The binder covered a surface of a mismatch-specific DNA glycosylase from Alphaproteobacteria made up of short helical stretches and glycine-rich loops, with exposed prolines and arginines. It was an 81-residue minibinder that presented its third and fourth helices to this surface. All structures and binding effects described here were predicted by computation, and none was measured in a laboratory.

Target sequence: MKPVLDDLLRPGLKLVVCGTAAGPRSARIGAYYAGPGNKFWDTLHAVGLTPHRIAPEDWRSLDAFGIGFTDMAKAHSGLDRDLPPGAFDAPRLKTVIQEHRPSFLAFNGKTAAKAYFGRKVVDYGRQDETIGHTVVWILPSTSGAASGAWSIQPWQSMAAALAAGS

Starting binder sequence: DEEVKKLLKEIVLKAVKKGLGKDELAKKMKKVVKKFKVEKALAEEMLFNILAQYEEYKKKNTEESRKAFEKFAEKAIDEYL

Predicted starting complex, target first:
């Protein structure tokens, strides 16, 4: 089955970002985090993971910065509430992270993280559980659905840890 | 295409001017989306984001937040449609 968005994965990435699924606009244009109001691309620049803001259409260029992408649901797109039961594939995520061994895996939002861990409650930040040697982070969602309680600080903390060689 | 964008932008500006509630704005926008048969998934995402930002503007209730909301809504309508 062809994924809605291709993964951006290779051995040696320092960071892989994983959300729930491509939103409708992201799926339509074939680019990660492309919906108006999504803070992702500004956030990467603001925390120093990219040297300038990268346009969503240029998402494949993140490989040059050691950053990759995947999602919990590769076969579906839409708002989280509109995704069918069973859309999230935690075994697949675990497998691809074990294969590519990025330094960090960051969940973009709690929904993806809850689905992966099979938990009703998770907390932002660096997690005790790893995937092999890959350190796992849960970060505030960059989606425009954030109510105004958005905080860039967990993204800043992750970026600082990555720069320190973690 | 251009007609639906124009109508939605007018509805948003009128809602700001008249101080409409979130639900009333949503109802008016949904009517236009349905009439012009805008793709359901894109329309739902557009409305979700615009209404979330409208709620934030209404909570802050400042000239700055009003201008920010209007700019965001115009951009969203242009990019989704």
């Amino acid at each position: 089955m062809k994924p809605v968005l291709d993964d951006l994965l290779r051995p040696g990435l320092k960071l892989v970002v994983c959300g729930t699924a491509a939103g409708p606009r992201s799926a339509r244009i074939g680019a990660y985090y492309a919906g108006p109001g999504n803070k992702f691309w500004d956030t990467l620049h603001a925390v120093g993971l990219t040297p300038h803001r990268i346009a969503p259409e240029d998402w494949r260029s993140l490989d040059a910065f050691g950053i990759g992408f995947t999602d919990m649901a590769k076969a579906h797109s839409g708002l989280d509430r509109d995704l069918p039961p069973g859309a999230f594939d935690a075994p697949r995520l675990k497998t691809v992270i074990q294969e590519h061994r990025p330094s960090f895996l960051a969940f973009n939002g709690k929904t993806a993280a809850k689905a992966y861990f099979g938990r009703k409650v998770v907390d932002y930040g660096r997690q005790d559980e790893t995937i092999g040697h890959t350190v796992v982070w849960i970060l505030p969602s960059t989606s425009g659905a954030a109510s105004g309680a958005w905080s860039i600080q967990p993204w800043q903390s992750m970026a600082a840890a990555l720069a320190a060689g973690s | 295409d251009e007609e639906v964008k124009k109508l939605l932008k007018e509805i948003v500006l009128k809602a700001v001017k008249k101080g409409l509630g979130k639900d009333e704005l949503a109802k008016k926008m949904k009517k236009v989306v349905k009439k012009f048969k805008v793709e359901k998934a894109l329309a739902e995402e557009m409305l979700f984001n615009i209404l979330a930002q409208y709620e934030e503007y209404k909570k802050k209730n400042t000239e700055e937040s009003r201008k920010a909301f209007e700019k965001f809504a115009e951009k969203a309508i242009d990019e989704y449609l």

In the starting model, Ala41, Leu42 and Glu45 of the binder's third helix gathered around target Pro24, and Glu45 hydrogen-bonded to the backbone of target Arg25. Further along, binder Phe48 lay against target Arg81 and Ala145. From the fourth helix, Phe72, Ala76, Glu79 and Tyr80 surrounded target Pro36. Each candidate was made by editing the best binder so far, the incumbent, and was compared with it.

The first candidate changed glutamate 79 to alanine, in the fourth helix, and was predicted to bind much like the incumbent. Alanine still touched target Arg25 and Pro36 and kept the hydrogen bond to Arg25, which came from the binder's main chain. The carboxylate therefore seemed dispensable, but the edit was not adopted.

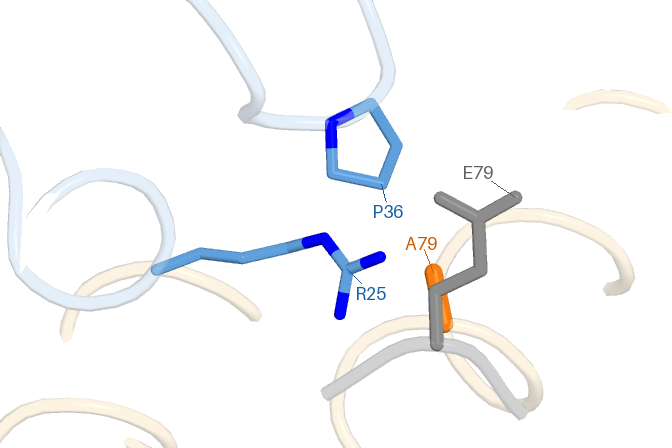
Glutamate 79 to alanine beside target Arg25 and Pro36, with the old side chain in gray, the new one in orange and target residues in blue. The close-ups each come from a single predicted structure, whose polar contacts are dashed; the text follows the consensus of the predictions, so the two can differ.

Changing alanine 52 to asparagine, in the third helix, left predicted binding essentially as it was. Alanine had made no persistent contact, whereas the amide hydrogen-bonded to the backbone of target Gly144. An exposed hydrogen bond may only replace one to water, which could explain the lack of gain. The incumbent stayed.

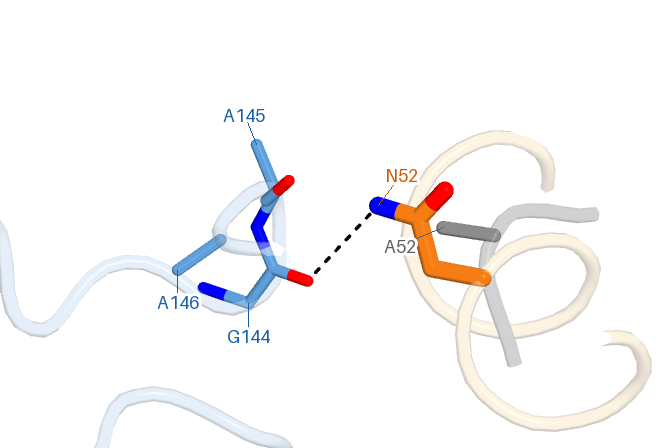
Alanine 52 to asparagine, with target Gly144, Ala145 and Ala146.

The candidate with asparagine 49 to valine, also in the third helix, was predicted to bind far more tightly. Asparagine had only grazed target Pro36, Gly144 and Ala145, while valine settled against Gly144. Binder Ala52 now met target Ala145, and binder Gln53 hydrogen-bonded to the Gly144 backbone. A compact nonpolar group probably suited the exposed main chain of this glycine and let the helix seat along the loop. This candidate became the incumbent.

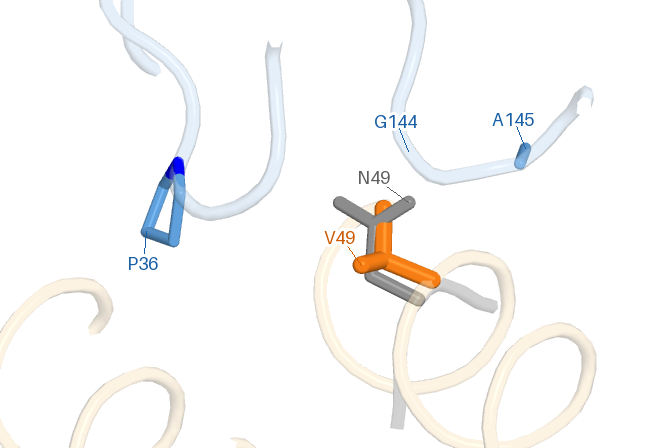
Asparagine 49 to valine, with target Pro36, Gly144 and Ala145.

Lysine 5 to isoleucine yielded a binder expected to grip the target about as firmly as the incumbent. The position lay in the first helix, where neither side chain made lasting contact with the target. The edit was set aside.

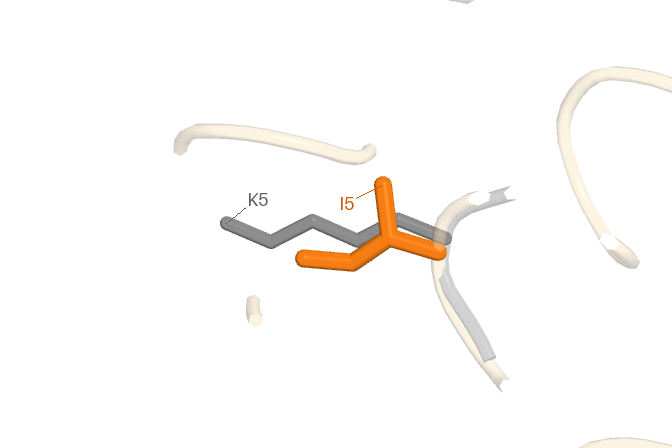
Lysine 5 to isoleucine, with no target residue near enough to be drawn.

The next candidate combined leucine 42 to aspartate with glutamate 79 to phenylalanine, and the computed effect was strongly unfavorable. No reliable bound arrangement emerged. Leucine had rested against target Pro24, Arg25 and Arg28, and a short, charged aspartate would be a poor cover for their hydrocarbon portions. A phenyl ring at 79 might also have crowded target Arg25 and Pro36. The two effects could not be separated, and both edits were dropped.

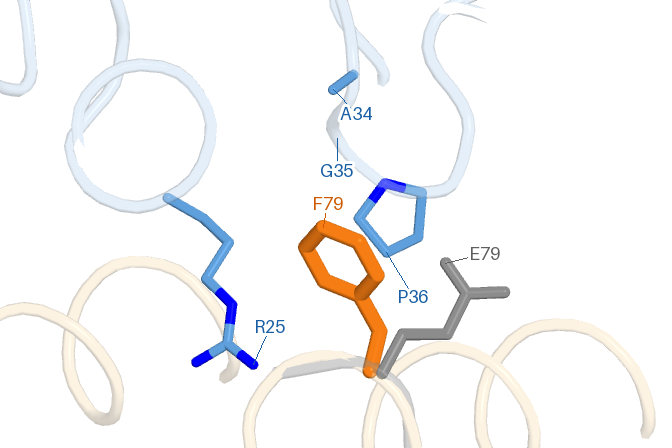
Glutamate 79 to phenylalanine, with target Arg25, Ala34, Gly35 and Pro36.

With phenylalanine 48 to isoleucine, glutamate 56 to alanine and tyrosine 80 to lysine, the binder was predicted to bind far more loosely. Ile48 still touched target Leu79 and Ala145 and added Arg81, but Ala56 gave up the glutamate's contacts with target Ser147 and Gly148. Lys80 stayed against target Arg25 and Pro36, putting a positive charge beside an arginine in place of a ring. Binder Phe72 and Glu79 slipped off Pro36, and binder Ala52 off Ala145. New contacts, including a salt bridge from binder Glu44 to target Arg81, evidently did not compensate. No single edit could be blamed, and none was kept.

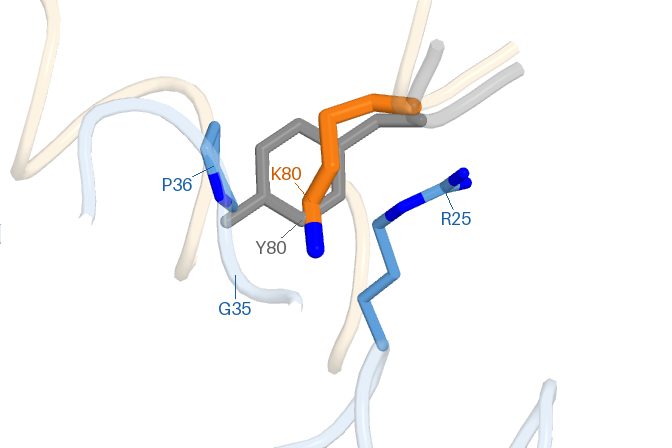
Tyrosine 80 to lysine, with target Arg25, Gly35 and Pro36.

Glutamate 45 to lysine, in the third helix, sharply reduced predicted binding, and the complex could no longer be modelled with confidence. The glutamate had lain between target Pro24 and Leu79 while bonding to the Arg25 backbone at the start of a target helix. Such sites expose backbone NH groups and tend to favor negative charge, so a cation unable to accept a hydrogen bond was plausibly a poor match. The incumbent was retained.

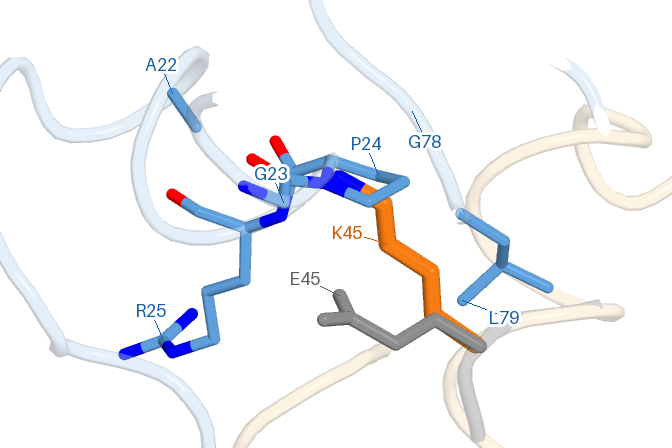
Glutamate 45 to lysine, overlaid on the earlier design's pose, with target Ala22, Gly23, Pro24, Arg25, Gly78 and Leu79.

A candidate carrying glutamate 45 to leucine, alanine 52 to aspartate and glutamine 53 to methionine was predicted to bind far less tightly. It too lacked a dependable docked structure. Leucine and methionine could not reproduce the side-chain hydrogen bonds to the backbones of target Arg25 and Gly144, and aspartate introduced charge where alanine had met target Ala145. Any of these might have contributed, and all were discarded.

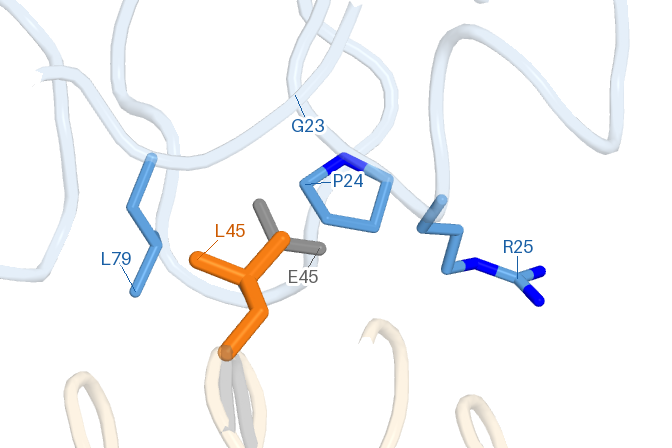
Glutamate 45 to leucine, superimposed on the earlier design's pose, with target Gly23, Pro24, Arg25 and Leu79.

Glutamate 45 to glutamine yielded a binder expected to hold the target far less firmly. The amide kept the hydrogen bond to the target Arg25 backbone and the contacts with Pro24 and Leu79, and also reached Pro36. Nearby, binder Tyr80 gained contacts with target Ala34 and Gly35, while binder Glu79 lost Arg25 and Pro36 and binder Glu56 lost Ser147. Since glutamine nearly matches glutamate in shape, the result suggested that the negative charge itself mattered. Glu45 remained.

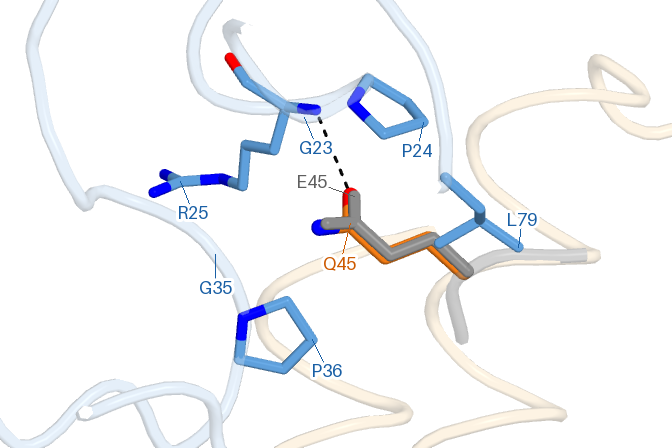
Glutamate 45 to glutamine, with target Gly23, Pro24, Arg25, Gly35, Pro36 and Leu79.

For phenylalanine 48 to histidine together with glutamate 56 to alanine, the computed effect on binding was negligible. The imidazole took over the phenyl ring's contacts with target Leu79 and Ala145, and Ala56 only brushed target Ser147. Losing Glu56 thus appeared tolerable, which pointed toward Ile48 or Lys80 in the earlier candidate that shared this edit. The incumbent did not change.

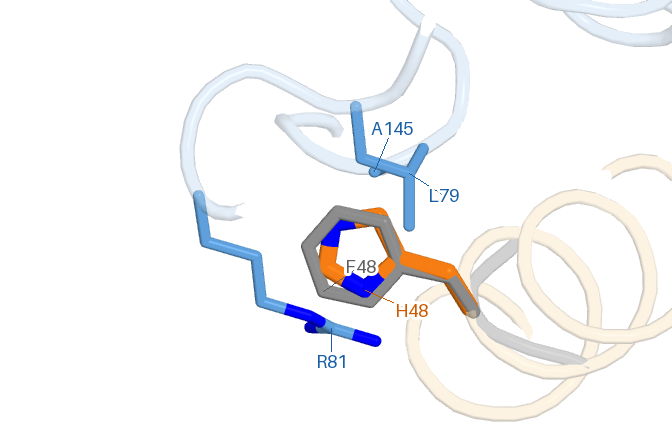
Phenylalanine 48 to histidine, with target Leu79, Arg81 and Ala145.

The binder with glutamate 45 to aspartate and alanine 76 to leucine was predicted to bind much more loosely. Aspartate kept the charge and touched target Pro24 and Pro36, but lost Leu79 and the hydrogen bond to Arg25, presumably because it was a methylene shorter. Leu76 pressed against target Pro36, which alanine had scarcely reached, while binder Phe72 and Glu79 lost that proline and Glu79 lost its bond to Arg25. Short reach at 45, bulk at 76 or both could have been responsible. Neither edit was carried forward.

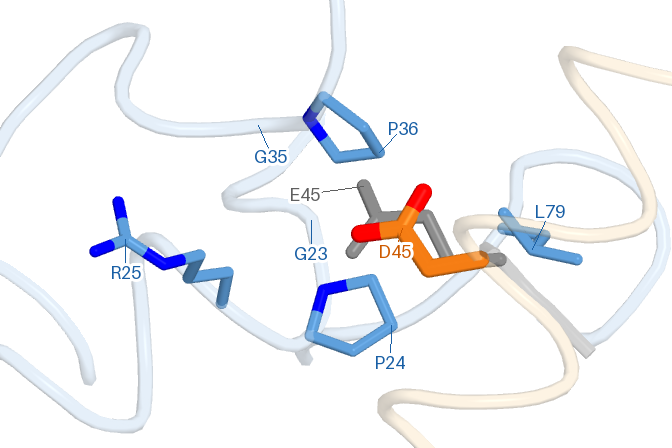
Glutamate 45 to aspartate, with target Gly23, Pro24, Arg25, Gly35, Pro36 and Leu79.

Glutamate 45 to tyrosine, paired with alanine 52 to tyrosine, greatly weakened predicted binding. No trustworthy complex was obtained. The edits removed the carboxylate facing target Arg25 and placed a large ring where a methyl group had met target Ala145, so lost charge and crowding were both plausible causes. The incumbent stood.

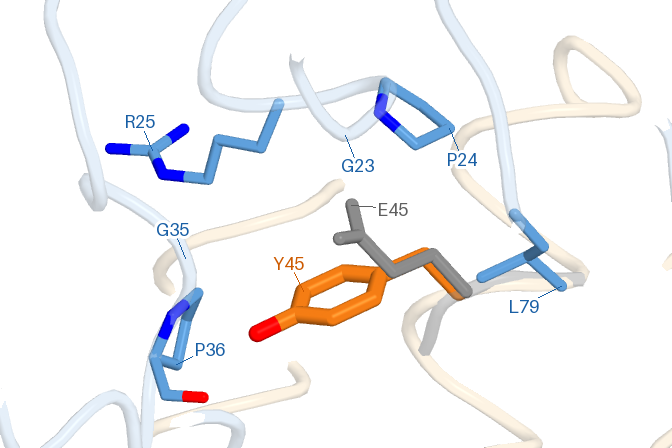
Glutamate 45 to tyrosine, laid onto the earlier design's pose, with target Gly23, Pro24, Arg25, Gly35, Pro36 and Leu79.

A candidate with lysine 37 to glutamate, phenylalanine 48 to leucine and glutamate 79 to alanine was predicted to bind more tightly. Leu48 kept target Leu79 and exchanged Ala145 for Arg81, whose aliphatic stem could suit a leucine. Ala79 retained its main-chain hydrogen bond and its contact with target Pro36, and also lay against Arg25. Position 37, in a binder loop, stayed clear of the target, although added negative charge might have complemented this arginine-bearing surface from a distance. The gain could not be assigned to one edit, and all three entered the new incumbent.

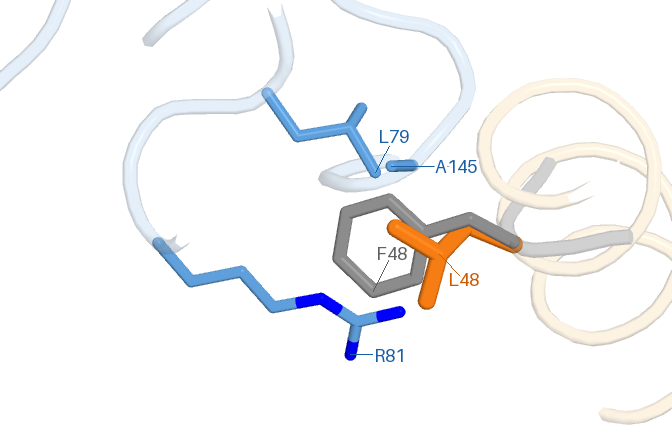
Phenylalanine 48 to leucine, with target Leu79, Arg81 and Ala145.

Aspartate 1 to asparagine with lysine 5 to isoleucine yielded a binder expected to grip the target more firmly. Neither position, at the amino terminus and in the first helix, engaged the target before or after, although binder Ala76 now sat against target Pro36. The edit at position 5 alone had been neutral in an earlier incumbent, and the contacts offered no clear explanation. This candidate became the incumbent.

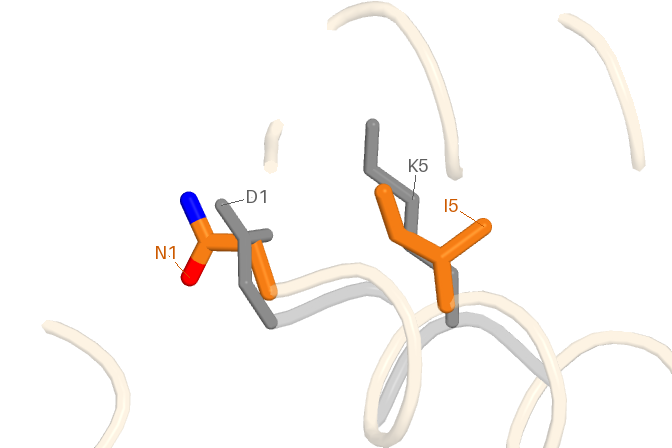
Aspartate 1 to asparagine and lysine 5 to isoleucine, with no target residue within drawing range.

Leucine 42 to methionine had no appreciable effect on computed binding. Methionine covered the same target residues, Pro24, Arg25 and Arg28, suggesting that either of these similarly sized nonpolar side chains could serve. Leucine was retained.

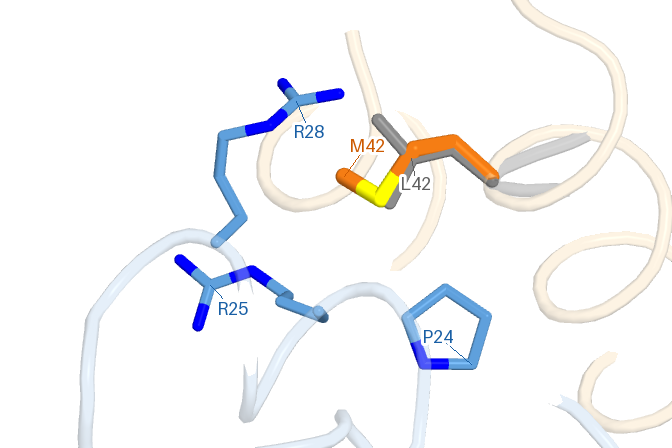
Leucine 42 to methionine, with target Pro24, Arg25 and Arg28.

With phenylalanine 72 to tyrosine, in the fourth helix, the binder was predicted to bind far more loosely. The ring stayed against target Pro36 and Gly37, the tyrosine gained a hydrogen bond to the Pro36 backbone, and binder Leu48 picked up target Ala145. These contacts did not account for the loss, though the cost of taking a hydroxyl out of water may have contributed. The edit was not adopted.

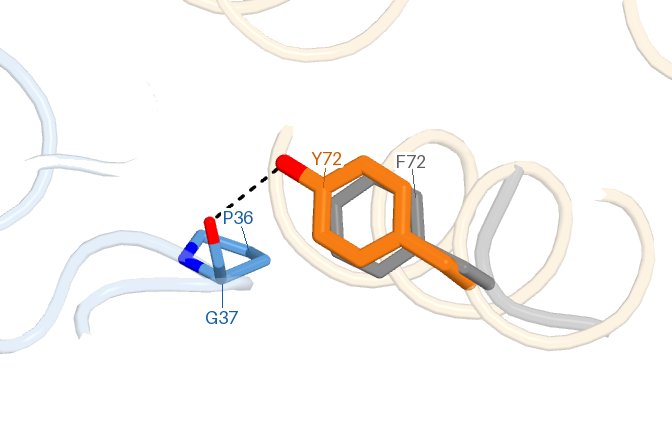
Phenylalanine 72 to tyrosine, with target Pro36 and Gly37.

The best design overall carried Asn1, Ile5, Glu37, Leu48, Val49 and Ala79. Its interface was modelled with confidence, and it was predicted to bind far more tightly than the starting binder.

Final binder sequence: NEEVIKLLKEIVLKAVKKGLGKDELAKKMKKVVKKFEVEKALAEEMLLVILAQYEEYKKKNTEESRKAFEKFAEKAIDAYL

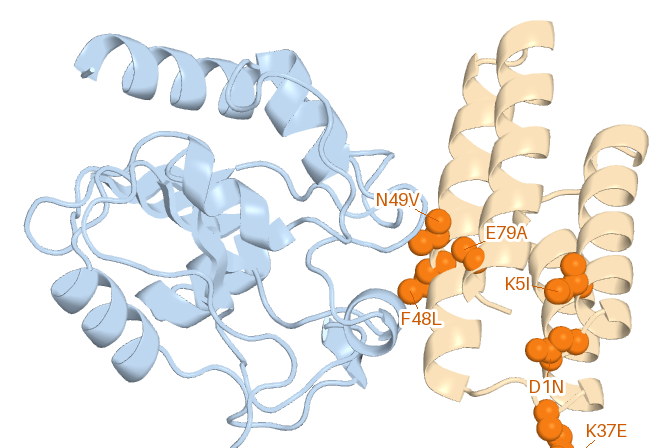
The whole final complex, with the target in pale blue, the binder in pale orange and the side chains that differ from the start as orange spheres.

Taken together, the predictions favored a binder with glutamate at 45, apparently for both its charge and its reach to the backbone of target Arg25. Every candidate that replaced it fared far worse. They also favored a compact nonpolar valine at 49 against target Gly144, supported by binder Ala52 on target Ala145 and binder Gln53 bonding to the same loop. Position 42 accepted leucine or methionine over target Pro24, Arg25 and Arg28. Position 48 accommodated leucine, phenylalanine or histidine beside target Leu79, and positions 56 and 79 did not appear to need their carboxylates. Around target Pro36, the preferred design kept Phe72, Tyr80 and small residues at 76 and 79.

The predictions argued most directly against lysine or glutamine at 45 and tyrosine at 72. Aspartate at 42, isoleucine at 48, aspartate or tyrosine at 52, methionine at 53, bulk at 76 or 79 and lysine at 80 were suspect only as parts of unfavorable combinations. An added hydrogen bond was not in itself enough to improve predicted binding to this surface.